# Reading the interface between a minibinder and a zinc ribbon protein

The starting design is an 86-residue minibinder that lays two helices against a TFIIB-type zinc ribbon-containing protein from an Anaerolineales bacterium.

Target sequence: MKLLPLACPQCHTALLANNPDIVVSCPNCQAIIQIDEEGLTRLPASFIAPPAGPETPVQSWLPFWMFEAKVNLGERKSQGGRSQENEARALWGQQRRFFIPAWELPMAQLRQISSDFVQTPPRMARLGAAPAGGPPMTPASTSAADAAKMIEFIVLDIEARRSDYLRHLHYDVQIKDGPHLVLLPADGRGLMHRH

Starting binder: GAEDIREAIFALIDLLKELVDIDLAIYQAAERIESSGRPLTEEEEFAYMSSRAAVFRALLDALFQILALEKLLKKEDKREAEEEEQ

Computed backbone of the complex, before any changes:
Amino acid sequence: MKLLPLACPQCHTALLANNPDIVVSCPNCQAIIQIDEEGLTRLPASFIAPPAGPETPVQSWLPFWMFEAKVNLGERKSQGGRSQENEARALWGQQRRFFIPAWELPMAQLRQISSDFVQTPPRMARLGAAPAGGPPMTPASTSAADAAKMIEFIVLDIEARRSDYLRHLHYDVQIKDGPHLVLLPADGRGLMHRH
Amino acid sequence: GAEDIREAIFALIDLLKELVDIDLAIYQAAERIESSGRPLTEEEEFAYMSSRAAVFRALLDALFQILALEKLLKKEDKREAEEEEQ
């Protein structure tokens, strides 16, 4: 582990950050701190309540960059019947919420989590604040700017995996809101919103 | 023509699949070392981060090329349809 000699801008406690960490939580005051070339910035974040309620222990908080985006689906050509075409038009017919994992994980998992959450989004019941003495946030290593670029990959991933053998797809993505840092609870089985 | 553009798009989609597999292999190699009871060395950490960054950049580049080719395909399909009407 490589420690960067950084001090929390709120309480001056030493921050524990490795390269490539770009968002960390302060171990003392629990502020969420973004690390960039311009320095250290406190970020607002939303902690999302576990779906199973308070008796289910949270082992970590996993960071996501959340966006609202409108996907404008243009020409779509496939070899299948109309049902997949209708599902695609219905899915993208309204603005969608995208959750892009920001911690270190394989891209295969990133796309699976993000794609699943487009189709079956987590319930957004927010906690007022993280419990004192609770588990830390897993550091983020993916920037909001890179996460925004991944939205187009997630759209392609969803459409290319449909059973109608997609041959051609034209689309564009218009980000309407975000980035927002959102922390989802995880336990020993992983993200609690995917159990 | 349009057929050549489609072939290029599908070659790039295959490349995206390969890049995802390469990323997973890089991740699993690091995981195997750490599971053996030792942390990565500084050289191994640099290679890991550099390799994953390169794969991520290549993935984004391939994706943007696919999107650019899809626009060209739409124009080529329209041009060919108009030529057939003449």

All structures and outcomes here are computed predictions, with no experimental check behind them.

On binder helix 1, Asp23, Leu24 and Tyr27 meet target Leu105 to Met107. On helix 2, Arg52 pairs with target Glu104, while Phe56, Leu59, Leu60 and Leu63 cover the target helix bearing Met150 and Phe153. Farther along, binder Glu70 reaches the target loop around His168. Below, numbered residues belong to the binder unless marked as the target's. Each mutant is compared with the reference, meaning the best design so far.

## 1. Arginine in place of Glu70

This edit is predicted to impair binding severely. Glu70 hydrogen-bonds to target His168 and the backbone of target Leu169, whereas the mutant cannot be placed reliably. Arginine is longer and oppositely charged, so it plausibly cannot hold the loop the same way.

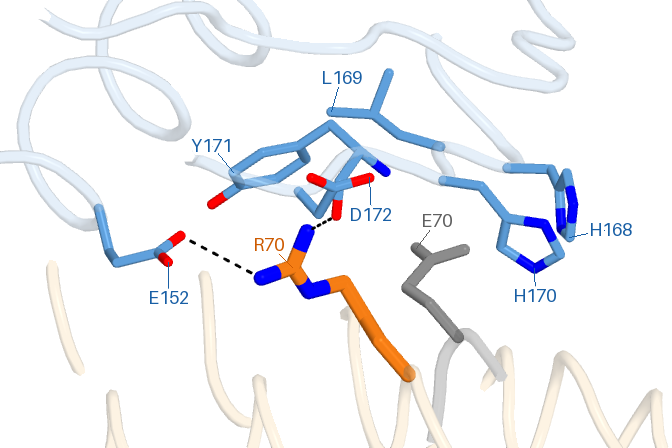
Arginine (new, orange) in place of Glu70 (old, gray), with target Glu152 and His168 to Asp172 in blue. Here and below, any dashes link polar atoms that lie close in one sampled model; the description keeps to bonds found in a majority of the models.

## 2. Arginine in place of Glu70, glutamate in place of Asp77

The predicted effect is strongly negative. Asp77 forms a salt bridge with target Lys77 and lies near target Glu75. Glutamate keeps that charge and adds reach, but does not rescue Arg70: the binder's position remains uncertain.

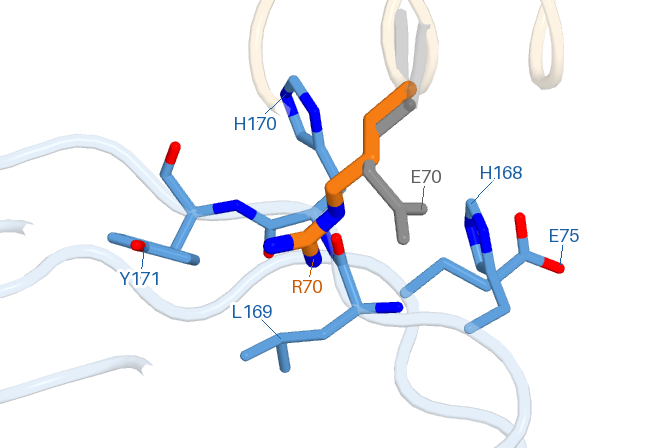
Arginine in place of Glu70, overlaid on the reference pose, with target Glu75 and His168 to Tyr171.

## 3. Tryptophan in place of Tyr27

This edit is predicted to improve binding greatly, and the mutant becomes the reference. Tyrosine rests on target Leu105 and Pro106; the larger indole also covers target Glu104, which may seat this end better. Elsewhere, Ile66 takes over from Leu63 against target Leu156, and Lys74 meets target His170.

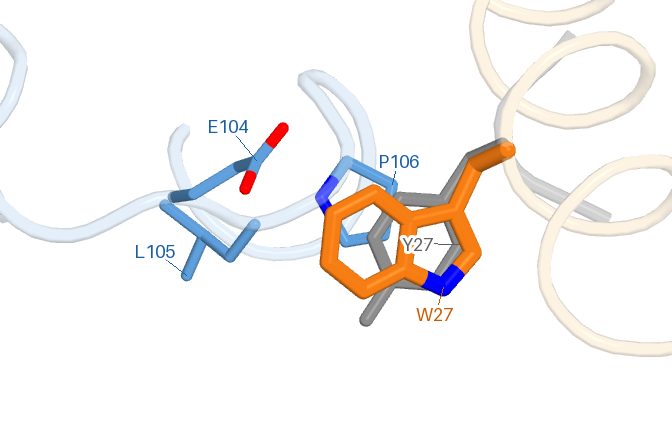
Tryptophan in place of Tyr27, beside target Glu104, Leu105 and Pro106.

## 4. Phenylalanine in place of Arg52, threonine in place of Lys71

The pair is expected to hurt badly, and no dependable complex emerges. Arg52 makes a salt bridge to target Glu104 and a hydrogen bond to the backbone of target Leu105, neither possible for a phenyl ring. Lys71 only grazes target His170, so losing the arginine is the likelier cause.

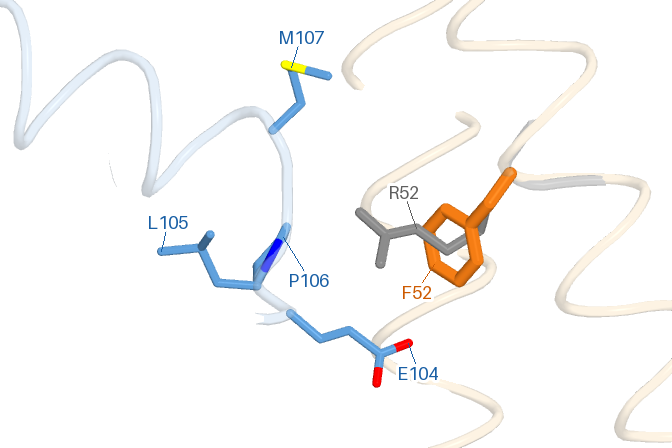
Phenylalanine in place of Arg52, overlaid on the reference pose, with target Glu104 to Met107.

## 5. Leucine in place of Phe10, tyrosine in place of Leu67

This mutant is predicted to be very damaging. In the reference, Phe10 lies against target Arg167, and Leu67 against target Glu152 and Tyr171. Tyrosine might crowd that site, but without a trustworthy pose the contacts cannot separate the edits.

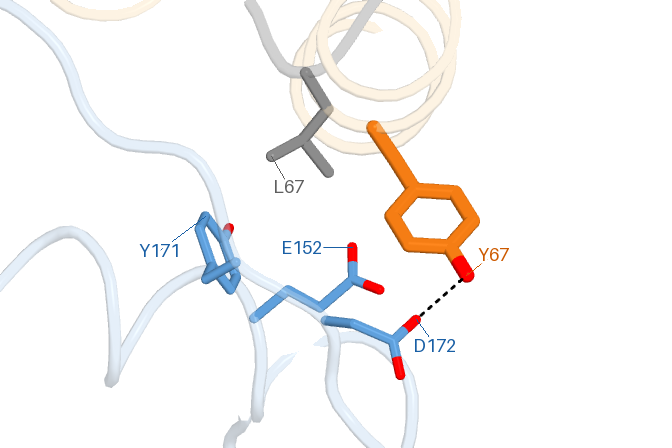
Tyrosine in place of Leu67, near target Glu152, Tyr171 and Asp172.

## 6. Glutamate in place of Leu67, arginine in place of Glu70

Together these edits are predicted to be highly advantageous, and both join Trp27 in the reference. Glu70 was resting on target His170. Arg70 instead forms a salt bridge with target Glu152, lies along target Leu169 and Tyr171, and hydrogen-bonds to the latter's backbone, apparently tying helix, loop and strand together. Phe10 also gains target Leu169, and Val20 gains target Phe153.

Glu67 trades leucine's packing for a like charge near target Glu152, which hardly explains a gain. Removing leucine may free room for arginine, but mutants 1 and 2 also lack Trp27, so either difference could account for the reversal.

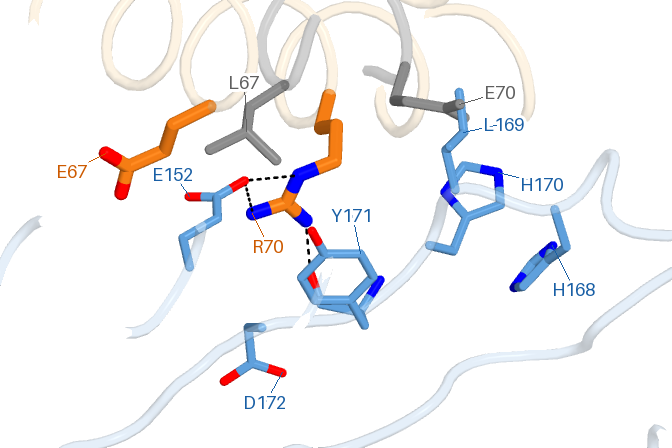
Glutamate in place of Leu67 and arginine in place of Glu70, with target Glu152 and His168 to Asp172.

## 7. Glutamate in place of Asp77

The edit is predicted to be tolerated, with no clear gain, so the reference stands. Glutamate keeps aspartate's hydrogen bond to target His170 and adds one to target His168. It also approaches the like charge of target Glu75, which may cancel the benefit.

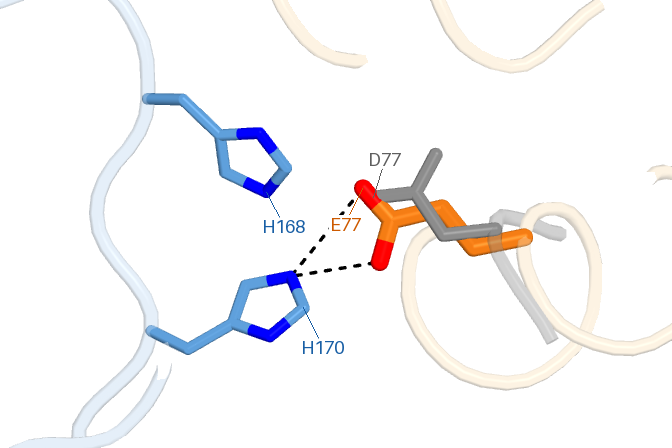
Glutamate in place of Asp77, beside target His168 and His170.

## 8. Valine in place of Phe10, glutamine in place of Leu63

These edits are predicted to impair binding. Position 10 exchanges target Arg167 and Leu169 for target Tyr165. Gln63 still touches target Phe153, as leucine does, and adds hydrogen bonds to the target backbone at Lys149 and Phe153. Those may not repay the cost of burying an amide, though valine could also be responsible.

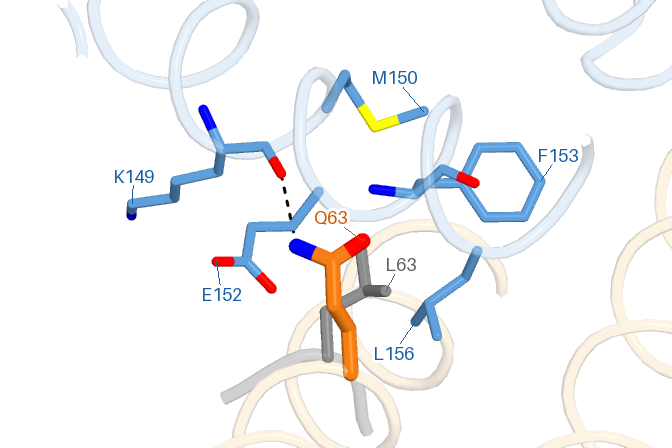
Glutamine in place of Leu63, among target Lys149, Glu152, Phe153 and Leu156.

## 9. Alanine in place of Arg52

The predicted effect is sharply negative, leaving no well-defined binding mode. Alanine can supply neither the salt bridge to target Glu104 nor the bond to the backbone of target Leu105. As a lone edit, it pins the loss on position 52.

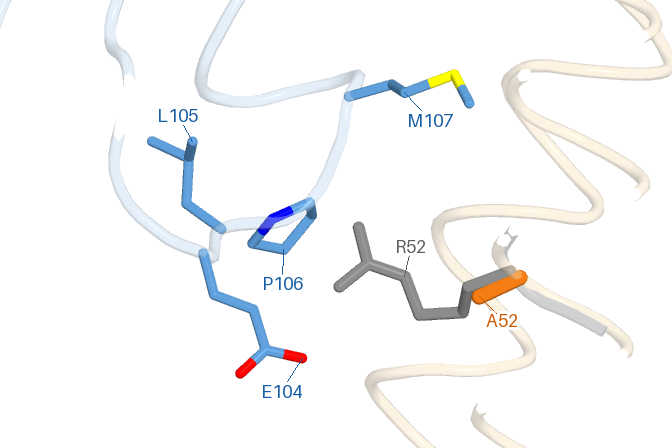
Alanine in place of Arg52, set on the reference pose, with target Glu104 to Met107.

## 10. Tyrosine in place of Trp27, lysine in place of Met49

The predicted effect is neutral, and neither edit is kept. Tyr27 retains target Pro106 but loses target Glu104 and Leu105. Lys49 swaps methionine's contact with target Pro20 for a hydrogen bond to the backbone of target Asn19. Either lysine compensates, or tryptophan matters less once Arg70 is engaged.

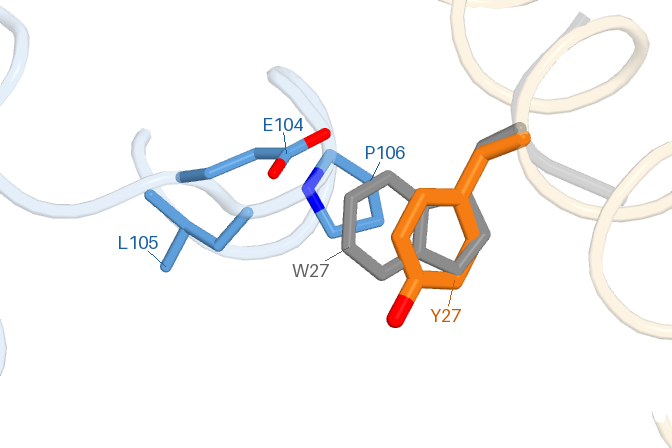
Tyrosine in place of Trp27, with target Glu104, Leu105 and Pro106.

## 11. Leucine in place of Ile9, serine in place of Arg52

This combination is expected to hurt greatly, and its docking is unresolved. Ile9 touches target Leu169, and leucine is a conservative replacement. Serine is uncharged and probably too short to reach target Glu104, making it the stronger suspect.

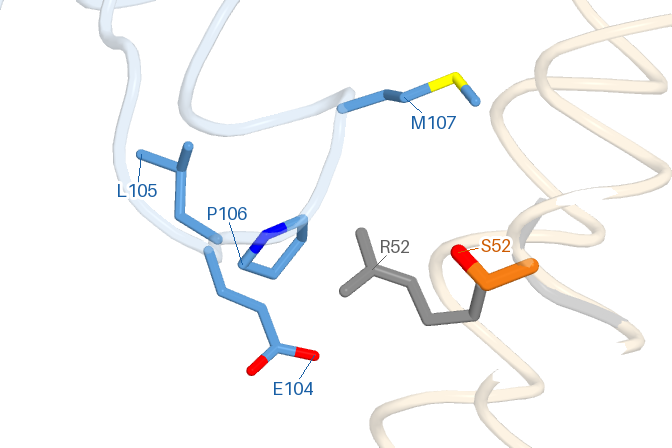
Serine in place of Arg52, set on the reference pose, near target Glu104 to Met107.

## 12. Arginine in place of Ile13, methionine in place of Asp23

The pair is predicted to be severely damaging, with no credible placement on the target. Methionine cannot reproduce Asp23's hydrogen bond to the backbone of target Met107. Ile13 only brushes target Leu156, but arginine would bring bulk and charge near that nonpolar patch. Either edit could be to blame.

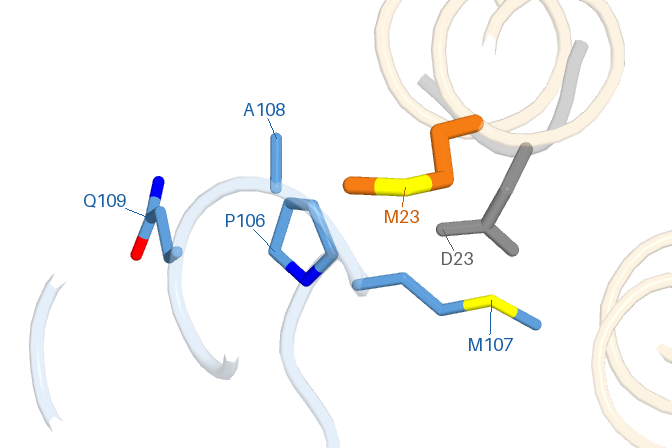
Methionine in place of Asp23, overlaid on the reference pose, with target Pro106 to Gln109.

## 13. Glutamine in place of Leu59, valine in place of Leu73

These edits are predicted to impair binding heavily, and the complex is poorly defined. Leu59 nestles among target Met107, Met150 and Phe153, a greasy site that probably suits an amide badly. The shorter valine may also forfeit Leu73's contacts with target Leu169 and His170.

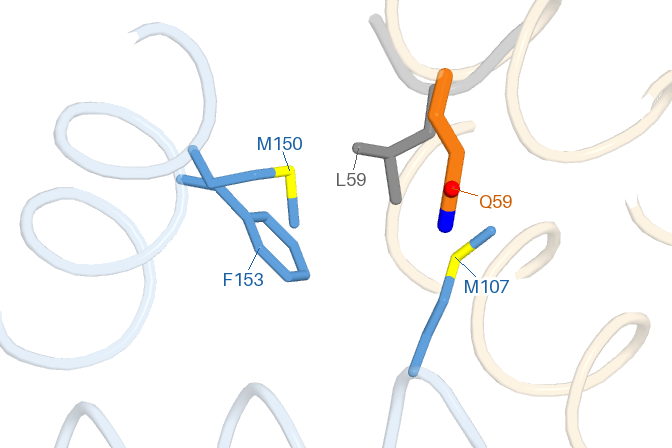
Glutamine in place of Leu59, set on the reference pose, with target Met107, Met150 and Phe153.

## 14. Leucine in place of Arg6, tyrosine in place of Arg52

The predicted effect is strongly negative, with no reliable pose. Arg6 makes only glancing contact with target Leu169, so suspicion falls on position 52. Tyrosine offers length and a hydrogen-bond donor, but no positive charge for target Glu104.

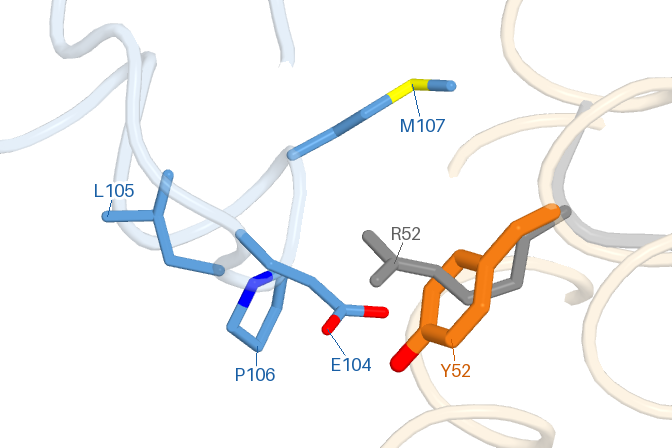
Tyrosine in place of Arg52, overlaid on the reference pose, beside target Glu104 to Met107.

## 15. Glutamine in place of Leu24

This edit is predicted to be tolerated, but is not carried forward. Leucine sits against target Pro106, while glutamine merely skims target Pro106 and Ala108. Nearby, Val20 trades target Met107 for target Arg111. Close packing at position 24 seems dispensable.

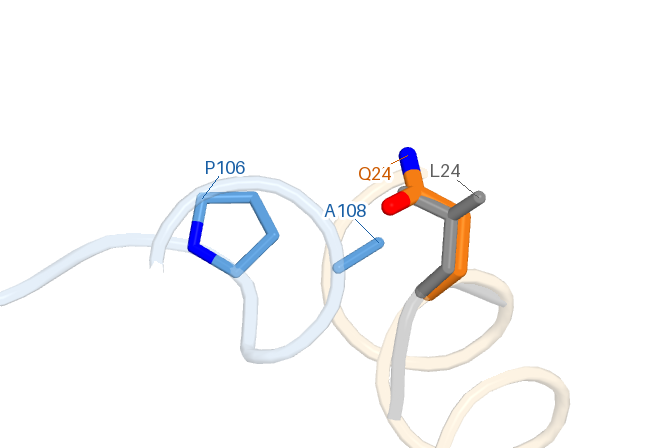
Glutamine in place of Leu24, near target Pro106 and Ala108.

## 16. Arginine in place of Ile9

This edit is expected to hurt. Arginine replaces isoleucine's packing against target Leu169 with a bond to its backbone, and Phe10 loses that residue too. Although Glu3 gains a salt bridge to target Arg167, the new polar contacts apparently do not make up for the lost hydrophobic cover.

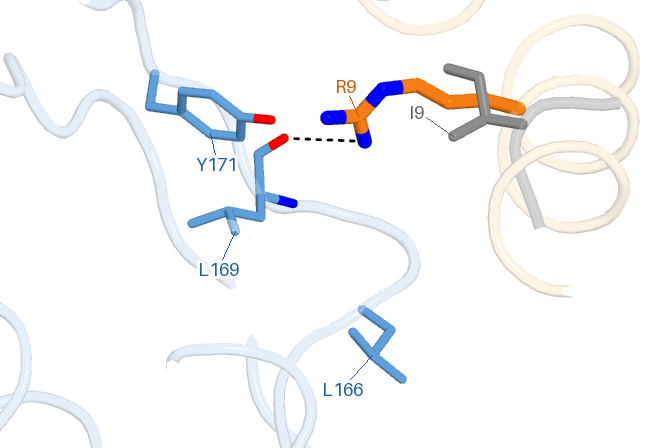
Arginine in place of Ile9, with target Leu166, Leu169 and Tyr171.

## 17. Leucine in place of Phe10, tyrosine in place of Trp27

Predicted binding is essentially unchanged, and the reference stays. Leu10 meets target Tyr165 instead of target Arg167 and Leu169, Tyr27 keeps only target Pro106, and Ile13 settles against target Leu156. This tolerance tentatively points to Tyr67 and Gln63 as the problems in mutants 5 and 8.

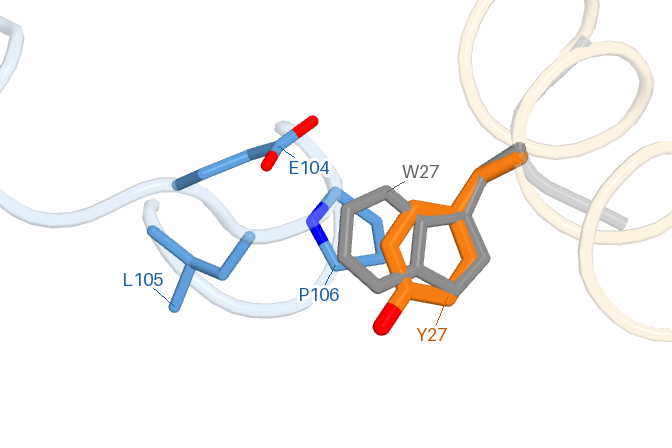
Tyrosine in place of Trp27, alongside target Glu104 to Pro106.

## 18. Leucine in place of Arg70

The edit is predicted to be very damaging. The salt bridge to target Glu152 and the backbone bond to target Tyr171 disappear, and leucine finds no lasting partner. The binder shifts and Phe10 leaves target Leu169, suggesting that Arg70 anchors this end.

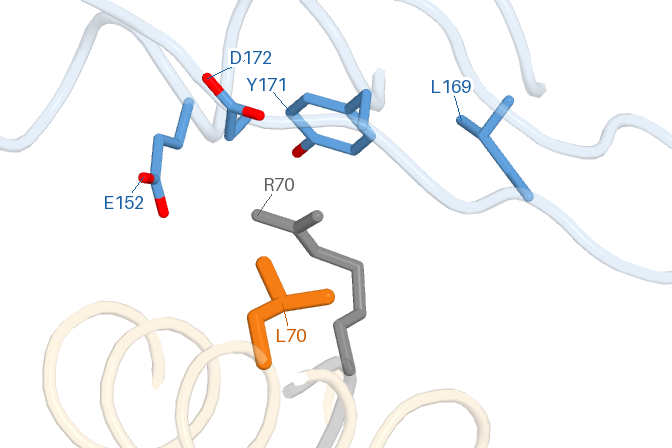
Leucine in place of Arg70, with target Glu152, Leu169, Tyr171 and Asp172.

## What this target wants

The best design overall is mutant 6, carrying Trp27, Glu67 and Arg70. It is predicted to bind far better than the start, with a confidently modelled interface.

Final binder: GAEDIREAIFALIDLLKELVDIDLAIWQAAERIESSGRPLTEEEEFAYMSSRAAVFRALLDALFQIEALRKLLKKEDKREAEEEEQ

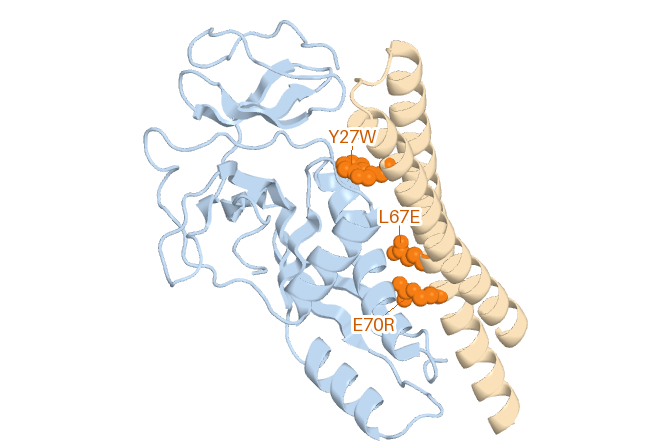
The whole final complex, with the target pale blue, the binder pale orange and side chains that differ from the start as orange spheres.

The predictions favor an arginine toward each end of the interface, engaging both an acid and the backbone: Arg52 with target Glu104 and Leu105, and Arg70 with target Glu152 and Tyr171. Arg70 depends on context, and is favored only in designs that also carry Glu67.

Between them, the favored design keeps hydrophobic Phe56, Leu59 and Leu63 over target Met107, Met150 and Phe153, with Asp23 bonding to the target backbone. That support comes from contacts and paired edits, and Phe56 is never varied. The predictions also favor nonpolar Ile9 against target Leu169 and a ring at position 27 over target Pro106, where tryptophan's advantage is clear only in the starting background. Positions 24 and 77 allow some latitude.

To preserve predicted binding, avoid replacing either arginine, introducing Arg70 without its accompanying edits, or trading hydrophobic packing at positions 9, 59 and 63 for polar side chains, even when they add hydrogen bonds.